Scientist: The target is a response regulator receiver from Bacteroidota: MRNLKNLLVDDDEISLMLSEMMFEKDSFFEEPKKFLDGTYALEYLKQDYSDDKTYAIILDINMPLMNGWEFLESIEPFVSAQNTYVFMLSSSSDQSDIEKSNTIDLVKGYFTKPLQTEHLNKIQELINK

The starting antibody Fv, numbered sequentially along its heavy (H:) and light (L:) chains, is: VH: EVQLQQSGAELVRPGSSVKISCKGSGYSFSLAYINWVKQRPGQGLEWIGQIYPDVDLTNYNGKFKGKATLTADKSSSTAYMQLSSLTSEDSAVYFCASFMYLRSELKDFWGQGTSVTVSS VL: DIVLTQSPASLTVSLGQRATISCRASESLRLHRTNVVHWYQQKPGQPPKLLIYRASNLASGIPARFSGSGSRTDFTLTINPVEADDVATYYCQQDYQYPFTFGGGTKLEIK

Computed backbone of the complex, before any changes:
């Protein structure tokens, strides 16, 4: 079976709590690893990353030290789009952000907050193909 | 509101060990690094290391590897620092600290400090 | 390790004057669009308190007479005007690269 790692990366504690609650309701996903800062998540991935694992990363765009785009740039040298699925999670549907997300192979979707059951279903579909 | 409460002062013998606790509160306890800082009397500040409780990720100042061991218990919202093989050089005040964004502002939370005195 | 060199080691000023404290890093502290250096105030018997984060951002509840500036390797904390409550030791600190390090501190005194 798949060794799936779910990561939530968002500088908003309330957003993290709400997203975690959605994962807790779903029987497919294990408890997510939660990070209030992109640099914390980057440090975790540097240590944990392996080709035989699958990563689902729910990534906020606007973060103060390392924003979502800078986080993606930082992981790209060592992760593969074949086992790493990034989903942008944003407060709004900014067209320029959507267009930017479409140019990045690691990014598999763009969701509007709050995280919802349909988003989890989409993530599951993509990972299971 | 986040508050860090440290365990009380310790008077210990050389060669022994001591374990200092740092108790926090709230959902965010495990979602930020808990940092440990040493301050000898009349001296500056020295970073010892940190722990990210959600995943038990630690980073140490190489100077303190083998001296300090950082652990955390998410269920009790408590971080610990154990100091081993104590010498007079370890006599200091030790602080725990956490930094997190609340309402888009960076806030610092410090414990009150724990005094460790190593005396023969 | 990144060395932070503070100057002066001590500083005596009159009430109402400007105090300027320098922090120089042995390497650039720039991460993307920000400088990862912070300023702390510490009074005797108390833990440090954050004044300025990421070089120039005023921390919550800190009076506007504190300000920070600089980039890459050269950073400045400015207190203007200096008030009696500002008697303390001031530290710069970087969390750009492990191990995190502090400057040696600057003691501020009032004439």
């Amino acid at each position: 079976m798949r060794n799936l790692k779910n990561l939530l990366v968002d500088d908003d504690e309330i957003s993290l709590m709400l997203s975690e609650m959605m994962f807790e309701k779903d029987s497919f996903f294990e408890e997510p690893k939660k990070f209030l800062d992109g640099t914390y998540a980057l440090e975790y991935l540097k240590q944990d990353y392996s080709d035989d694992k699958t990563y689902a990363i729910i990534l906020d765009i606007n973060m103060p030290l390392m924003n979502g785009w800078e986080f993606l740039e930082s992981i790209e040298p060592f992760v593969s789009a074949q086992n790493t699925y990034v989903f942008m999670l944003s407060s709004s549907s900014d067209q320029s952000d959507i267009e930017k997300s479409n140019t990045i192979d690691l990014v598999k979707g763009y969701f509007t907050k709050p995280l919802q059951t349909e988003h989890l279903n989409k993530i599951q579909e993509l990972i299971n193909k | 509101e986040v508050q860090l409460q440290q365990s009380g002062a310790e008077l210990v013998r050389p060669g022994s060990s001591v374990k200092i606790s740092c108790k926090g509160s709230g959902y965010s306890f495990s979602l930020a690094y808990i940092n440990w800082v040493k301050q000898r009397p009349g001296q500056g500040l020295e970073w010892i290391g940190q722990i990210y409780p959600d995943v038990d990720l630690t980073n140490y100042n190489g100077k303190f590897k083998g001296k300090a061991t950082l652990t955390a218990d998410k269920s009790s919202s408590t971080a610990y620092m154990q100091l081993s093989s104590l010498t007079s050089e370890d006599s200091a005040v030790y602080f725990c600290a956490s930094f997190m964004y609340l309402r888009s502002e960076l806030k610092d939370f410090w414990g009150q400090g724990t005094s460790v005195t190593v005396s023969s | 390790d990144i060395v932070l060199t503070q100057s002066p080691a001590s500083l005596t000023v009159s009430l109402g004057q400007r105090a300027t404290i320098s922090c120089r890093a042995s390497e650039s502290l720039r991460l993307h669009r920000t400088n990862v250096v912070h300023w702390y105030q510490q009074k005797p018997g108390q833990p440090p308190k954050l004044l300025i984060y990421r070089a120039s951002n005023l921390a919550s509840g800190i009076p506007a007479r504190f300000s920070g500036s600089g980039s890459r390797t050269d950073f400045t904390l400015t207190i203007n005007p200096v008030e009696a409550d500002d008697v303390a030791t001031y530290y710069c600190q970087q969390d750009y690269q492990y191990p995190f390090t502090f400057g040696g501190g600057t003691k501020l005194e009032i004439k």

Colleague: Every structure and change in binding here is a prediction, not a measurement.

Scientist: What does H:Y52I, together with L:T34G, do to binding?

Colleague: It greatly weakens predicted binding. In the starting design, H:Tyr52 in CDR-H2 hydrogen-bonds to the backbone of target Lys34 and lies against target Phe35 and Tyr40, while L:Thr34 in CDR-L1 only grazes target Leu65. The variant cannot be placed reliably on the target. Isoleucine has neither tyrosine's ring nor its hydroxyl, which may matter, but the swaps cannot be judged separately. The starting design remains the template, the best so far on which each variant builds.

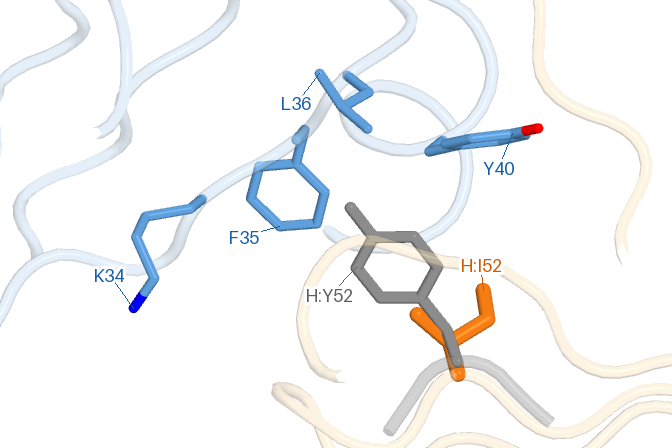
H:Y52I is overlaid on the template's pose near target Lys34, Phe35 and Tyr40, with the old side chain gray, the new one orange and target residues blue. These views use one predicted model apiece and draw its polar contacts as dashes; the text goes by what most predictions agree on, which may be fewer bonds.

Scientist: Is it true that H:D54L would leave binding unaffected?

Colleague: No, predicted binding drops sharply, so the template stays. H:Asp54 in CDR-H2 holds target Lys34 through both a salt bridge and a hydrogen bond to its backbone. With leucine, no dependable bound arrangement emerges, probably because its uncharged, nonpolar side chain can supply neither interaction.

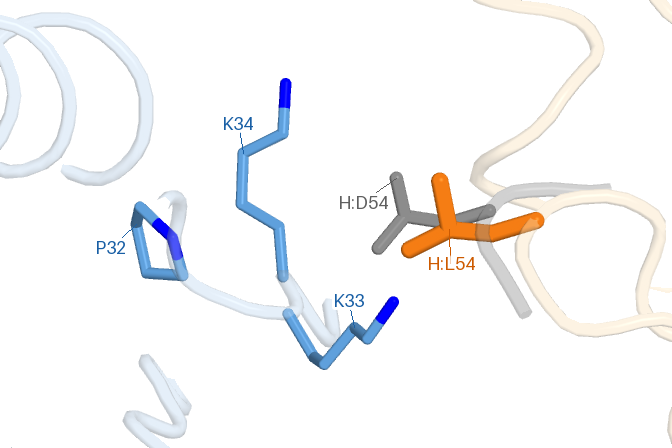
H:D54L is shown beside target Pro32, Lys33 and Lys34.

Scientist: Can H:Y27Q with H:Y101W be regarded as beneficial for engaging the target?

Colleague: No, the pair is predicted to be detrimental and is dropped. H:Tyr27 in CDR-H1 rests against target Glu13 and Met17 and hydrogen-bonds to target Glu20, while H:Tyr101 in CDR-H3 meets target Pro64. The variant's placement is uncertain. Glutamine gives up an aromatic surface and tryptophan needs more room, so either could be responsible.

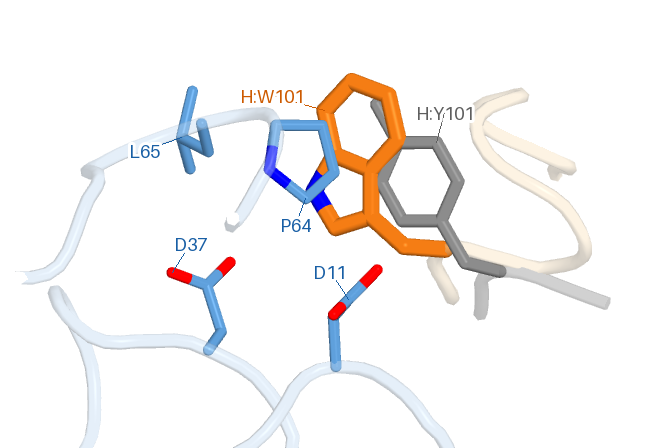
H:Y101W appears with target Asp11, Asp37, Pro64 and Leu65.

Scientist: How would binding shift if the binder took on H:S28T?

Colleague: It is expected to strengthen, and this variant becomes the template. H:Ser28 in CDR-H1 only brushes target Glu13, whereas threonine hydrogen-bonds to it. Nearby H:Leu31 also gains contact with that glutamate. Threonine keeps the hydroxyl and adds a methyl branch, which may hold it facing the carboxylate.

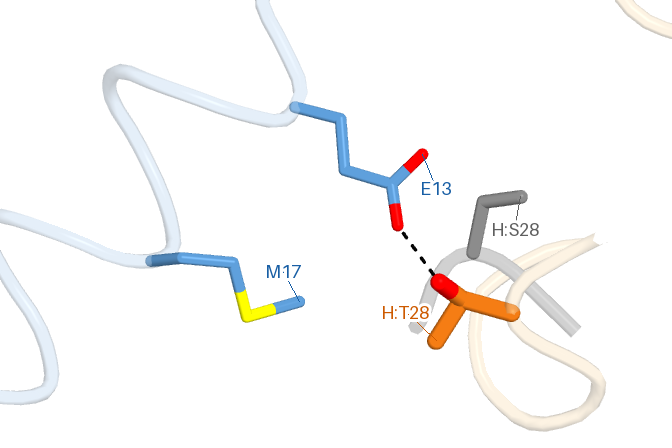
H:S28T is shown near target Glu13 and Met17.

Scientist: What does H:L57P do to binding?

Colleague: It weakens computed binding severely, so leucine stays. H:Leu57 in CDR-H2 nestles against Glu43, Tyr44 and Gln47 on a target helix. The proline variant has no trustworthy fit. Proline reaches less far and restricts the backbone, so it may both lose that packing and distort the loop.

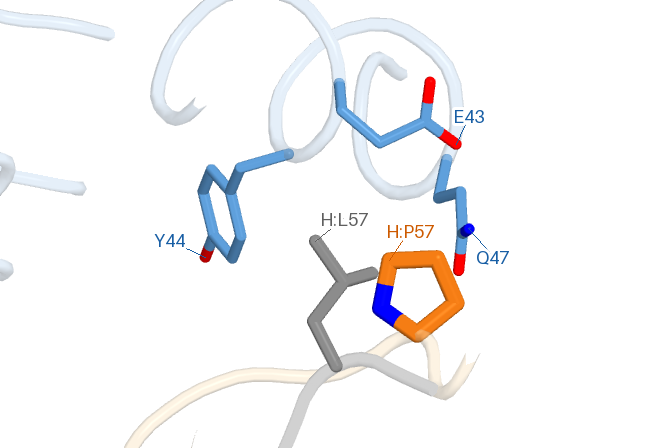
H:L57P is overlaid on the template's pose beside target Glu43, Tyr44 and Gln47.

Scientist: Would H:Y33R combined with H:D54L leave binding unaffected?

Colleague: No, modelled binding falls steeply, and neither swap is kept. H:Tyr33 in CDR-H1 leans on target Tyr40, and H:Asp54 pairs with target Lys34. The new contacts are unclear because the variant's position is unreliable. H:D54L already does heavy damage alone, so this says little about the arginine.

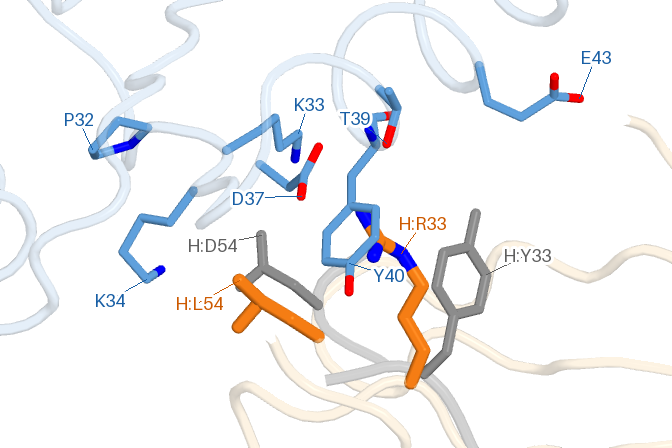
H:Y33R and H:D54L are overlaid on the template's pose near target Lys34, Asp37, Tyr40 and Glu43.

Scientist: Can H:V55E be considered beneficial?

Colleague: No, it is predicted to be highly detrimental, and the template is unchanged. H:Val55 in CDR-H2 sits against target Lys33, Phe35 and Tyr44. Glutamate yields no reliable complex. Despite the nearby lysine, putting a charge against two aromatic rings probably costs more in lost hydration than it returns.

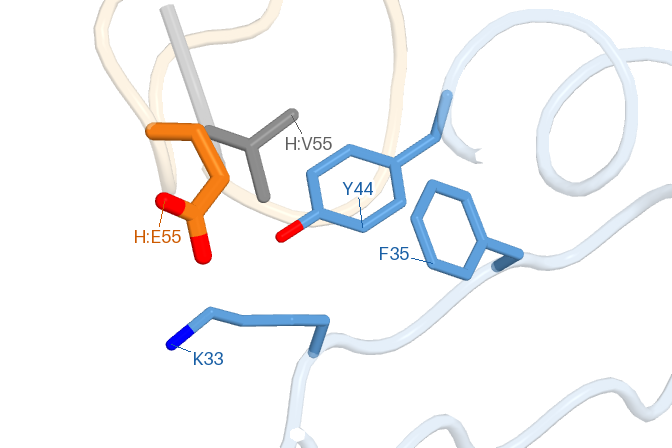
H:V55E is shown among target Lys33, Phe35 and Tyr44.

Scientist: How would binding shift with H:V55W?

Colleague: It is expected to weaken greatly, so valine remains. Valine's fit against target Lys33, Phe35 and Tyr44 gives way to an uncertain placement. Tryptophan is largely nonpolar but much bigger, which suggests that size matters here as well as polarity.

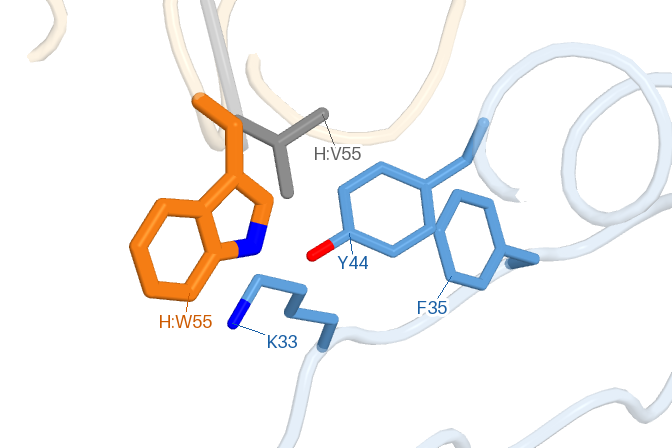
H:V55W appears beside target Lys33, Phe35 and Tyr44.

Scientist: And what does H:V55P do to binding?

Colleague: It sharply weakens predicted binding and is set aside. Proline is close to valine in size, yet the variant cannot be confidently seated on the same patch. Its ring removes the backbone NH and may bend the loop. Taken together, the swaps here suggest a need for a compact, nonpolar residue with an ordinary backbone.

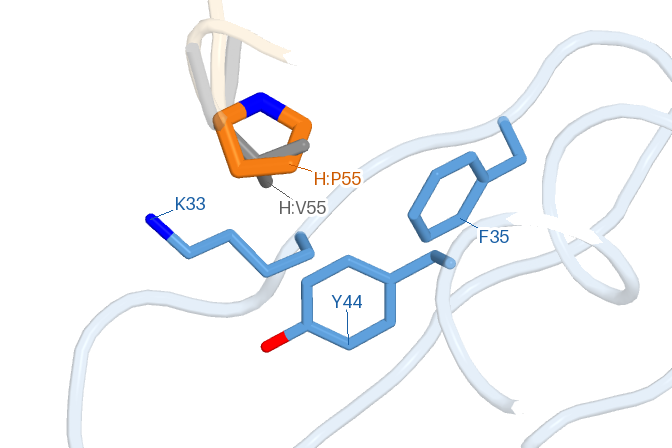
H:V55P is drawn with target Lys33, Phe35 and Tyr44.

Scientist: Is it true that H:M100I plus L:H32Y would leave binding unaffected?

Colleague: No, predicted binding rises, and both swaps enter the template. L:His32 in CDR-L1 contacts target Glu70. Tyrosine keeps that contact, adds target Met66 and hydrogen-bonds to target Ser74, plausibly through its longer reach. Meanwhile, L:Arg54 loses its packing against target Leu65. Neither H:Met100 nor H:Ile100 in CDR-H3 touches the target consistently. The tyrosine offers the visible explanation, but the gain belongs to the pair.

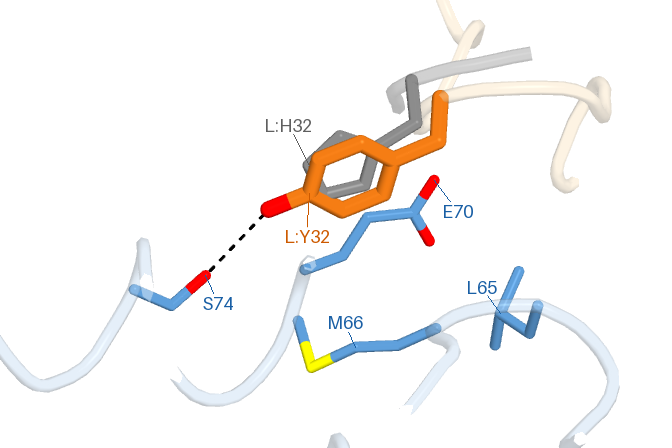
L:H32Y is shown with target Leu65, Met66, Glu70 and Ser74.

Scientist: Can H:L102N be regarded as beneficial for engagement?

Colleague: Yes, it is computed to be beneficial, and it joins the template. Neither leucine nor asparagine at this CDR-H3 position makes a lasting contact with the target, so the contacts do not explain the gain.

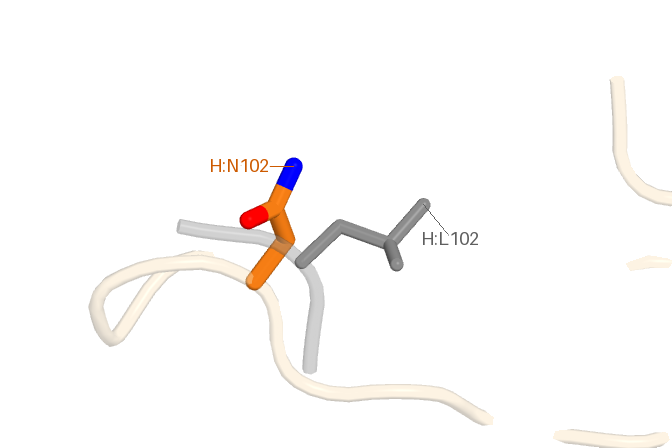
H:L102N is shown with no target residue close enough to draw.

Scientist: How would binding shift if the binder took on H:Y52H and H:D54W?

Colleague: It is predicted to weaken greatly, so the template stands. H:Tyr52 and H:Asp54 both hydrogen-bond to the backbone of target Lys34. The tyrosine also meets target Phe35 and Tyr40, while the aspartate presses against the lysine and pairs with its charge. The variant has no well-defined placement. Histidine is shorter than tyrosine, and tryptophan is bulky and uncharged, so either may disrupt this grip.

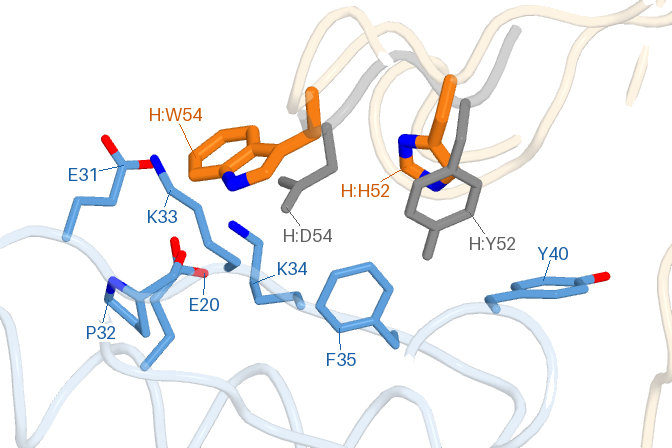
H:Y52H and H:D54W are overlaid on the template's pose near target Lys33, Lys34, Phe35 and Tyr40.

Scientist: What does H:Y52R do to binding?

Colleague: It weakens modelled binding severely, and tyrosine is retained. The contacts with target Lys34, Phe35 and Tyr40 have no dependable counterpart in the variant, whose position is uncertain. This swap isolates H:Tyr52, and a flexible, charged arginine probably suits its aromatic neighbours poorly. A need for both ring and hydroxyl would also fit the isoleucine and histidine variants.

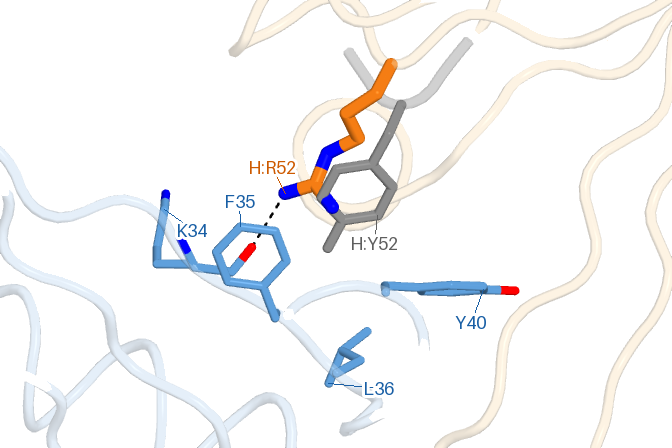
H:Y52R appears near target Lys34, Phe35, Leu36 and Tyr40.

Scientist: Is it true that L:R54Y would leave binding unaffected?

Colleague: Yes, predicted binding is essentially unaffected, and the template keeps arginine. L:Arg54 in CDR-L2 now only skims target Leu65, and tyrosine does the same. Such a marginal contact probably leaves little to gain or lose.

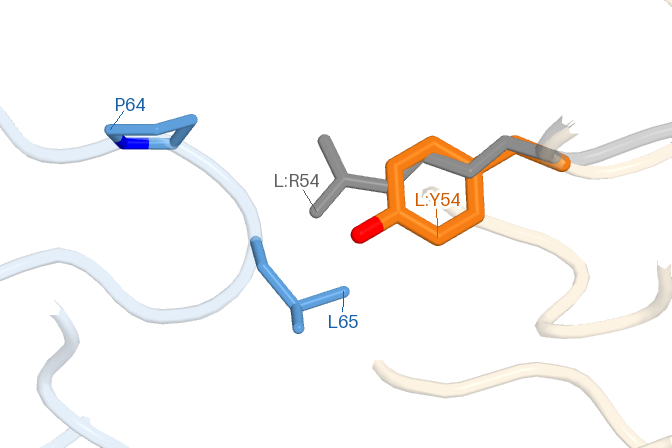
L:R54Y is shown beside target Pro64 and Leu65.

Scientist: Which design is best overall?

Colleague: The template carrying H:S28T, H:M100I, H:L102N and L:H32Y. It is predicted to bind far better than the starting design, and its interface is modelled with confidence. Its sequence is: VH: EVQLQQSGAELVRPGSSVKISCKGSGYTFSLAYINWVKQRPGQGLEWIGQIYPDVDLTNYNGKFKGKATLTADKSSSTAYMQLSSLTSEDSAVYFCASFIYNRSELKDFWGQGTSVTVSS VL: DIVLTQSPASLTVSLGQRATISCRASESLRLYRTNVVHWYQQKPGQPPKLLIYRASNLASGIPARFSGSGSRTDFTLTINPVEADDVATYYCQQDYQYPFTFGGGTKLEIK

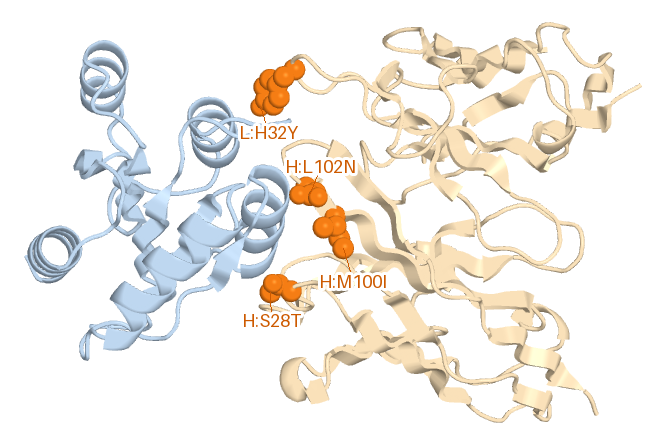
The final complex shows the target in pale blue and the binder in pale orange, with side chains that differ from the start as orange spheres.

Scientist: So what does this target want from a binder?

Colleague: The predictions favor keeping CDR-H2 as the core of the interface. That means an aromatic ring with a hydroxyl at H:Tyr52 for target Lys34, Phe35 and Tyr40, and a carboxylate at H:Asp54 for target Lys34. It also means compact, nonpolar H:Val55 against target Phe35 and Tyr44, and aliphatic H:Leu57 along the helix. In the final model, H:Asn59 and the backbone of H:Thr58 hydrogen-bond to target Gln47, though neither position is varied.

Around that core, the predictions favor a small, branched hydroxyl side chain at H:Thr28 for target Glu13. They also favor L:Tyr32 reaching target Met66, Glu70 and Ser74, at least alongside H:Ile100, and H:Asn102 for reasons the contacts leave open.

They argue against leucine in place of H:Asp54, arginine in place of H:Tyr52, negative charge or bulk at H:Val55, and proline at H:Val55 or H:Leu57. The predicted gains all come from outside CDR-H2, at positions that begin with little or no contact.